User: The target is a DUF3310 domain-containing protein from an unclassified Mesorhizobium.

Target sequence: MTSKQESKWTAFAAKVAAHIRDYVIPQYGDEGEEPAQEYDARDCVEQSKRYLARFGKSQRPGEEHRDLLKAAHWIQKAFDRLPEKRNG

Starting minibinder: SAARRRKRKQANMLAYLARDLARDMGIPVDVSIDEDYNVSAVFEISPDLRVTIRLRVDDEGRVFLVSATPTAEAARILHDLPFGFEIHPDQ

Backbone model:
């Protein structure tokens, strides 16, 4: 039996994946194509911070959820771009 | 060069933020980056109203506001852009 915390994470991860499929890829392209391809882990962390700093400040419907999804995607990019030696 | 790479990365980030905001607003935007990494974003608020924001990036990666027209509408868009750094007056 999967824990409640794992189940909530899996549901959230599916929303991030849908955001990538439906929003990010059509707008910016996939890995190897997107303008952000040259960004290192630090650059990606800074992008995540920009969306988190905006959180809760807009009147536009759904923007809070989108900001969290955007921030999560930038965090995932940052994680993947960290040097391997420091993780091993 | 390091300066050219900084300018390219910054200009690409500015373009990213402009397109991203336009998508959240549900409006078209035309974003361009020129050979000197100046960024122009034209937001089509309505068929009769276009808001133009032009930004310049210097060798240190600092961002300057070149023009923002019409003034009141552009100020609202600039307020919603999540730059996270100061936009300098272009003087």
């Amino acid at each position: 039996m999967t824990s409640k915390q794992e189940s909530k994470w899996t549901a959230f991860a599916a929303k991030v994946a849908a955001h990538i499929r439906d929003y990010v890829i059509p707008q910016y392209g996939d890995e190897g194509e997107e303008p952000a391809q040259e960004y290192d882990a630090r650059d990606c962390v800074e992008q995540s911070k920009r969306y988190l700093a905006r959180f809760g400040k807009s009147q536009r419907p759904g923007e809070e959820h989108r900001d969290l999804l955007k921030a999560a995607h930038w965090i995932q990019k940052a994680f993947d771009r960290l040097p391997e030696k420091r993780n091993g | 060069s390091a300066a050219r790479r900084r300018k390219r990365k910054q200009a690409n980030m500015l373009a990213y933020l402009a397109r991203d905001l336009a998508r959240d607003m549900g409006i078209p935007v035309d974003v361009s980056i020129d050979e000197d990494y100046n960024v122009s974003a034209v937001f089509e608020i309505s068929p009769d109203l276009r808001v133009t924001i032009r930004l310049r990036v210097d060798d240190e990666g600092r961002v300057f506001l070149v023009s923002a027209t019409p003034t009141a509408e552009a100020a609202r868009i600039l307020h919603d852009l999540p730059f996270g750094f100061e936009i300098h007056p272009d003087q």

Model: All structures and binding outcomes here are computed predictions, with no experimental support.

User: Is this binder improved by D20I with F83Y?

Model: It appears not; predicted binding worsens sharply. Binder Asp20 hydrogen-bonds to target Tyr23 and Tyr51 and pairs with Lys70, while Phe83 makes a backbone hydrogen bond to target Arg50. The variant cannot be placed reliably. Isoleucine cannot supply aspartate's polar bonds, a plausible cause, though F83Y may contribute.

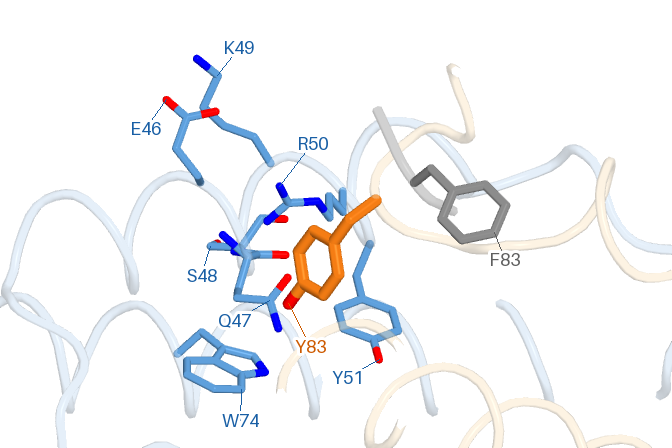
F83Y near target Arg50 and Tyr51, with the variant laid onto the earlier pose (old side chain gray, new orange, target residues blue). Throughout, dashed lines are the polar contacts of just the one model drawn; the description keeps to bonds found in a majority of the models.

User: Might the P82G, G84M variant be expected to bind more poorly?

Model: No; it should bind far better, and becomes the working design. In the binder's second helix, position 82 gives up proline's contacts with target Arg50 and Arg54, while Met84 reaches both, plus Tyr51. Flexible methionine plausibly suits the arginines' nonpolar stems, although removing proline may also help.

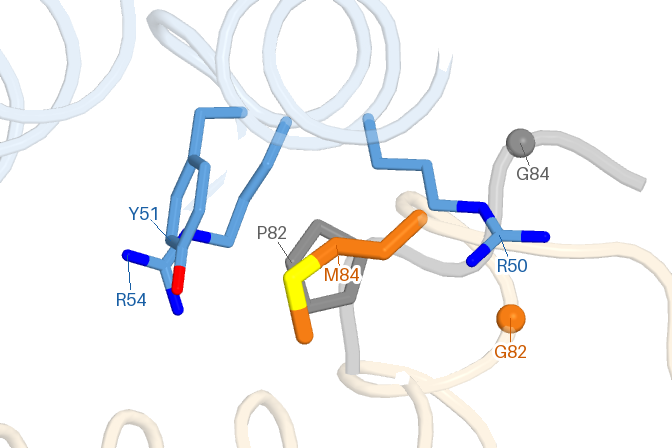
G84M and P82G beside target Arg50, Tyr51 and Arg54, with the old binder laid onto the new pose.

User: Does K9L with M84W gain or lose affinity?

Model: It loses much predicted affinity. In the binder's first helix, Leu9 still meets target Glu38 and Tyr39 but lacks lysine's salt bridge to Asp43. Trp84 holds none of methionine's contacts, perhaps being too bulky.

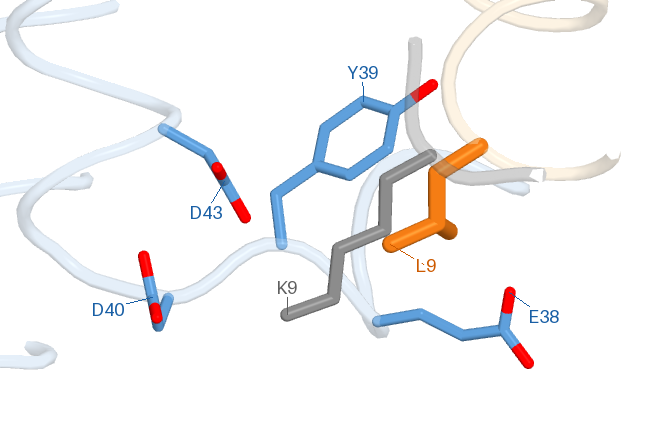
K9L near target Glu38, Tyr39 and Asp43.

User: Would you expect N12L with L17E to destabilise the complex?

Model: Yes, it is likely destabilised. Binder Leu12 touches target Pro35 as asparagine does. Glu17 trades leucine's packing against target Gln47 and Tyr51 for hydrogen bonds, which may not repay the cost of partly burying a charge.

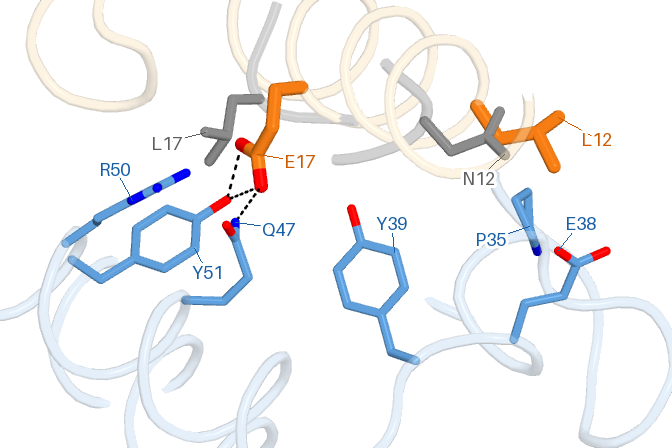
L17E and N12L with target Pro35, Gln47 and Tyr51.

User: How does L21F with M84I fare against the working design?

Model: It is predicted to fare far worse, with no dependable bound arrangement. Binder Leu21 only grazes target Arg54 and Arg60, so phenylalanine may lack room. Alternatively, short, branched isoleucine may miss Met84's hold on target Arg50, Tyr51 and Arg54.

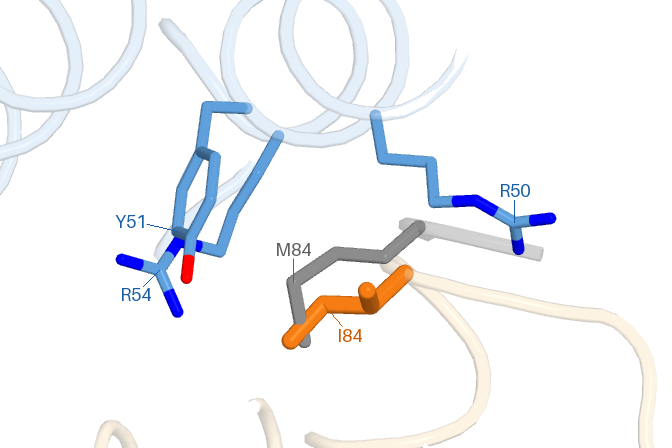
M84I near target Arg50, Tyr51 and Arg54.

User: Is the binder improved by R23H with F83H?

Model: It appears so; predicted binding improves, and both replacements join the working design. Binder His23 keeps the contact with target Tyr23, and His83 those with target Arg54 and Lys57. These unchanged partners explain little, but binder Tyr16 gains contacts with target Glu34, Pro35 and Ala36, suggesting a better-seated first helix.

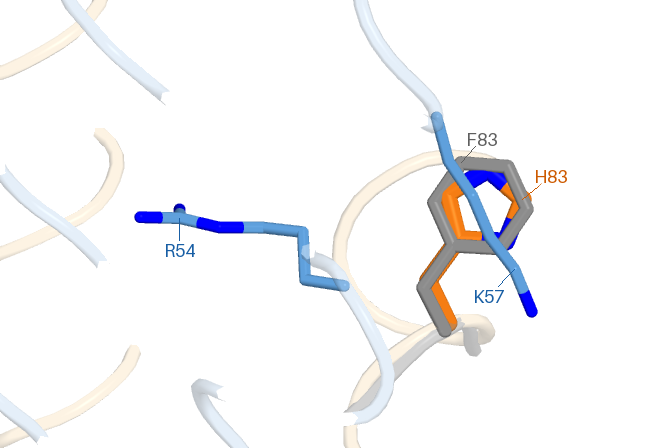
F83H beside target Arg54 and Lys57.

User: Might K9R with D24R be expected to bind more poorly?

Model: Yes, much poorer binding is expected, and the model finds no convincing placement. Binder Asp24 forms salt bridges with target Arg54, Arg66 and Lys70, which would probably repel arginine despite acidic Glu63 and Asp67 nearby. K9R preserves the charge facing target Asp43 but changes its shape.

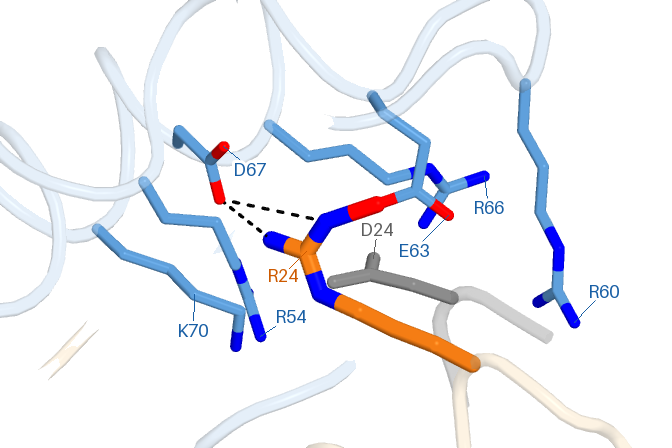
D24R among target Arg54, Arg66 and Lys70.

User: Does N12G with H23R gain or lose affinity?

Model: Neither; predicted affinity is about the same, and the working design stands. Binder Gly12 gives up asparagine's contact with target Pro35 and only brushes Tyr39. Binder Arg23 rests against target Tyr23 as histidine does. Both replacements may be tolerated, or their effects may cancel.

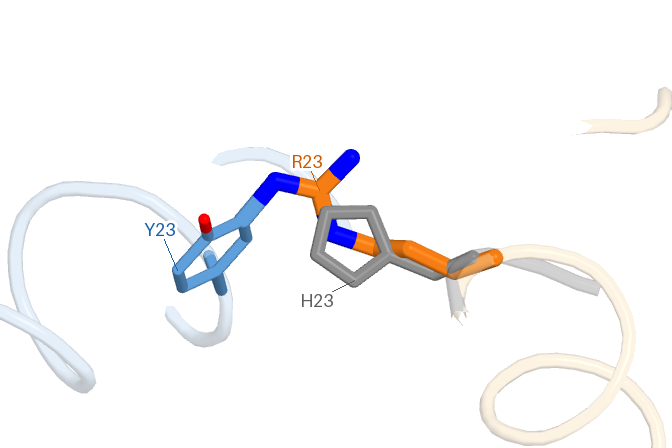
H23R against target Tyr23.

User: Would you expect K9E with M13R to destabilise the complex?

Model: Yes, it is likely much less stable. Binder Glu9 loses lysine's contacts with target Glu38, Tyr39 and Asp43, presumably repelled by the acids. Binder Arg13 pairs with Asp43, but abandons methionine's contact with target Gln47 and approaches positively charged Arg50.

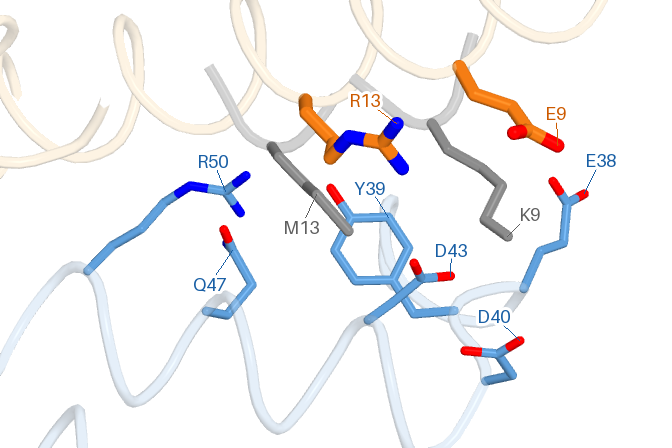
M13R and K9E near target Glu38, Tyr39, Asp43 and Arg50.

User: How does Q10K with L21Q fare?

Model: It fares worse in the prediction. Binder Gln21 turns leucine's glancing contact with target Arg54 into a hydrogen bond. However, Lys10 puts a positive charge beside target Arg50, which glutamine merely skims, and repulsion may outweigh that gain.

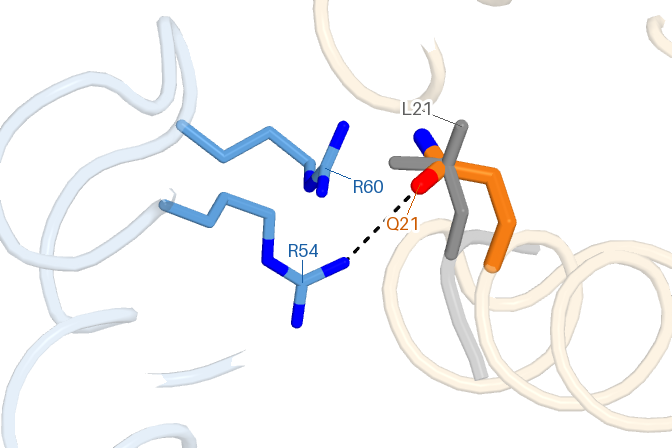
L21Q near target Arg54 and Arg60.

User: Is the binder improved by L17F with D24E?

Model: It appears not; predicted binding worsens. Binder Phe17 adds target Gln47 to leucine's partners, Arg50 and Tyr51. Glu24 keeps salt bridges to target Arg54 and Lys70 but swaps Arg66 for Arg60. Binder Asn12 and Tyr16 lose contacts, so the larger side chains may displace the helix.

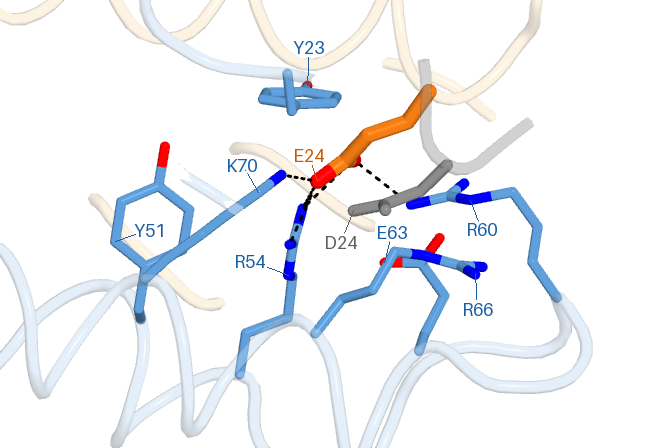
D24E among target Arg54, Arg60, Arg66 and Lys70.

User: Might K9H with L17M be expected to bind more poorly?

Model: Yes, far poorer binding is expected. Binder His9, probably uncharged, replaces the salt bridge to target Asp43 with a hydrogen bond and loses Glu38. Met17 retains target Tyr51 but not Arg50. Either loss could matter.

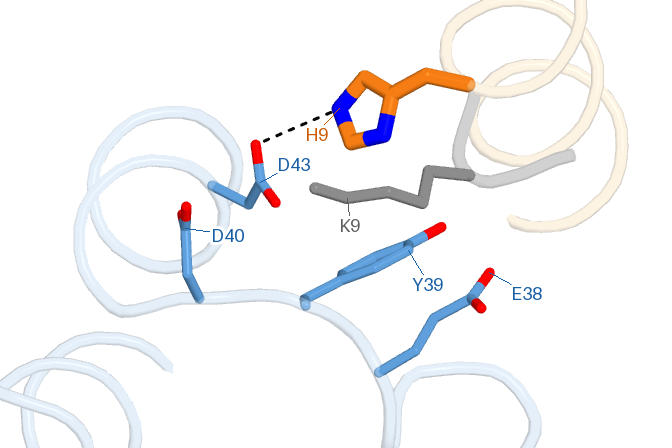
K9H near target Glu38, Tyr39 and Asp43.

User: Does L17Y with D80A gain or lose affinity?

Model: It is predicted to lose a great deal. Binder Tyr17 keeps target Tyr51 but leaves Arg50 and hydrogen-bonds to Arg54. In the second helix, Ala80 cannot form aspartate's salt bridge with target Arg60, which may cost more than the new bond returns.

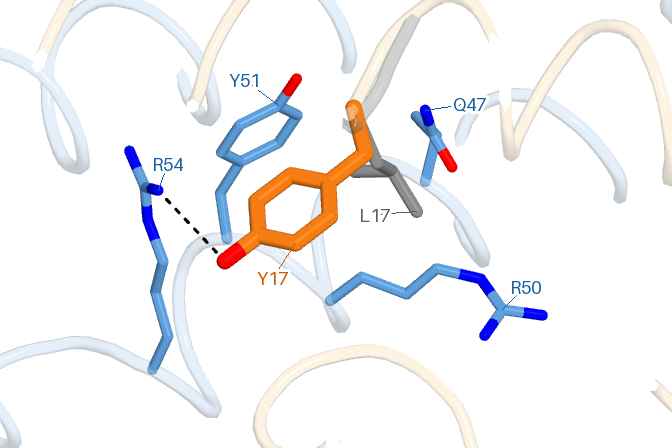
L17Y near target Arg50, Tyr51 and Arg54.

User: Would you expect R8K with D20N to destabilise the complex?

Model: Yes, it is likely destabilised greatly. Binder Lys8 preserves the salt bridge to target Glu38. Asn20 still hydrogen-bonds to target Tyr23 and Tyr51, but loses Tyr28 and offers no negative charge beside Lys70. As with D20I, the missing carboxylate is a suspect, though neither replacement appears alone.

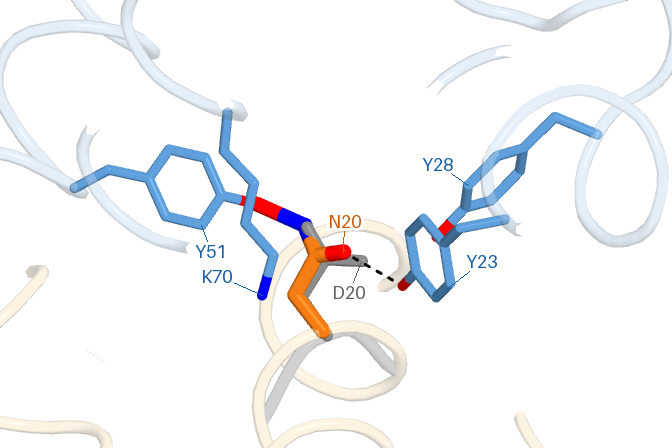
D20N among target Tyr23, Tyr28, Tyr51 and Lys70.

User: How does N12G with R19K fare?

Model: It is predicted to fare better and becomes the working design. Binder Gly12 again leaves target Pro35, while Lys19 keeps arginine's contact with target Tyr28 but drops Gln27. Binder Lys9 gains a salt bridge to target Asp40, so the smaller residues may let the helix settle differently.

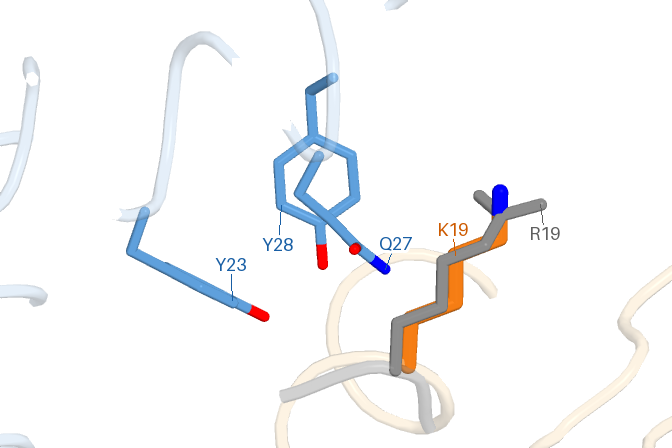
R19K near target Gln27 and Tyr28.

User: Is the binder improved by L21I with V42E?

Model: It appears not; predicted binding worsens. Binder Ile21 skims target Arg54 but no longer Arg60, and position 42, on a strand, stays off the interface. Binder Lys9 loses target Asp40, and Leu17 loses target Gln47 and Arg50, suggesting an indirect effect.

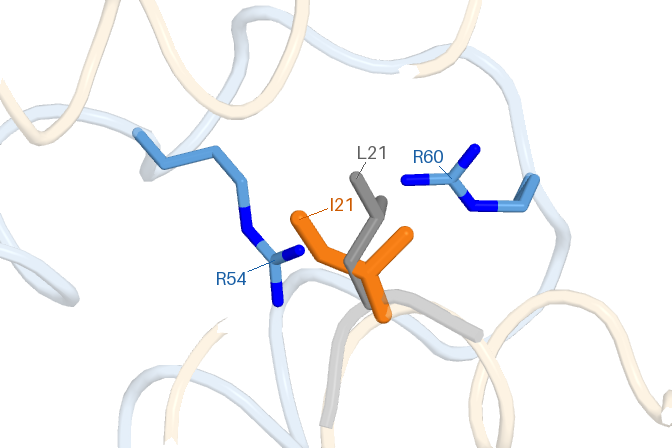
L21I near target Arg54 and Arg60.

User: Which design is best overall, and what does this target want?

Model: The best carries N12G, R19K, R23H, P82G, F83H and G84M, and is predicted to bind far better than the start: SAARRRKRKQAGMLAYLAKDLAHDMGIPVDVSIDEDYNVSAVFEISPDLRVTIRLRVDDEGRVFLVSATPTAEAARILHDLGHMFEIHPDQ

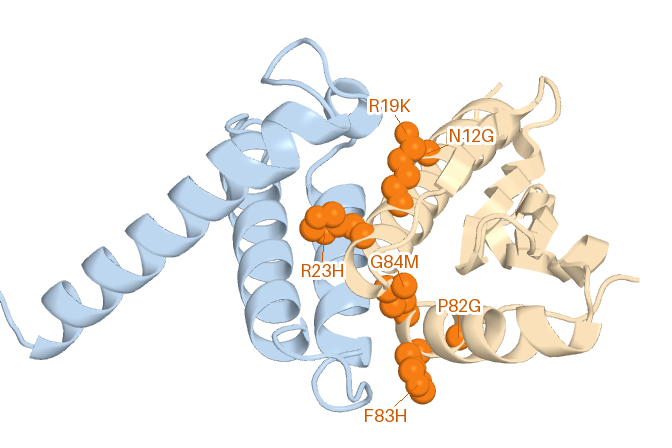
The final complex, with the target pale blue, the binder pale orange and side chains that differ from the start as orange spheres.

The predictions favor a first helix that matches the target's charges: binder Arg8 and Lys9 facing target Glu38, Asp40 and Asp43, Asp20 among the target's tyrosines and Lys70, and Asp24 facing target Arg54, Arg66 and Lys70. Between them, they favor nonpolar Met13 and Leu17 around target Gln47, and aromatic Tyr16 against target Tyr28 and Trp74. In the second helix, they favor acidic Asp80 opposite target Arg60 and flexible Met84 along target Arg50 and Arg54.

They disfavor replacing binder Lys9, Leu17, Asp20, Leu21 or Asp24, even conservatively, putting bulky or branched residues at 84, and adding positive charge near the target's arginines. Because replacements come in pairs, each single-position preference remains an inference.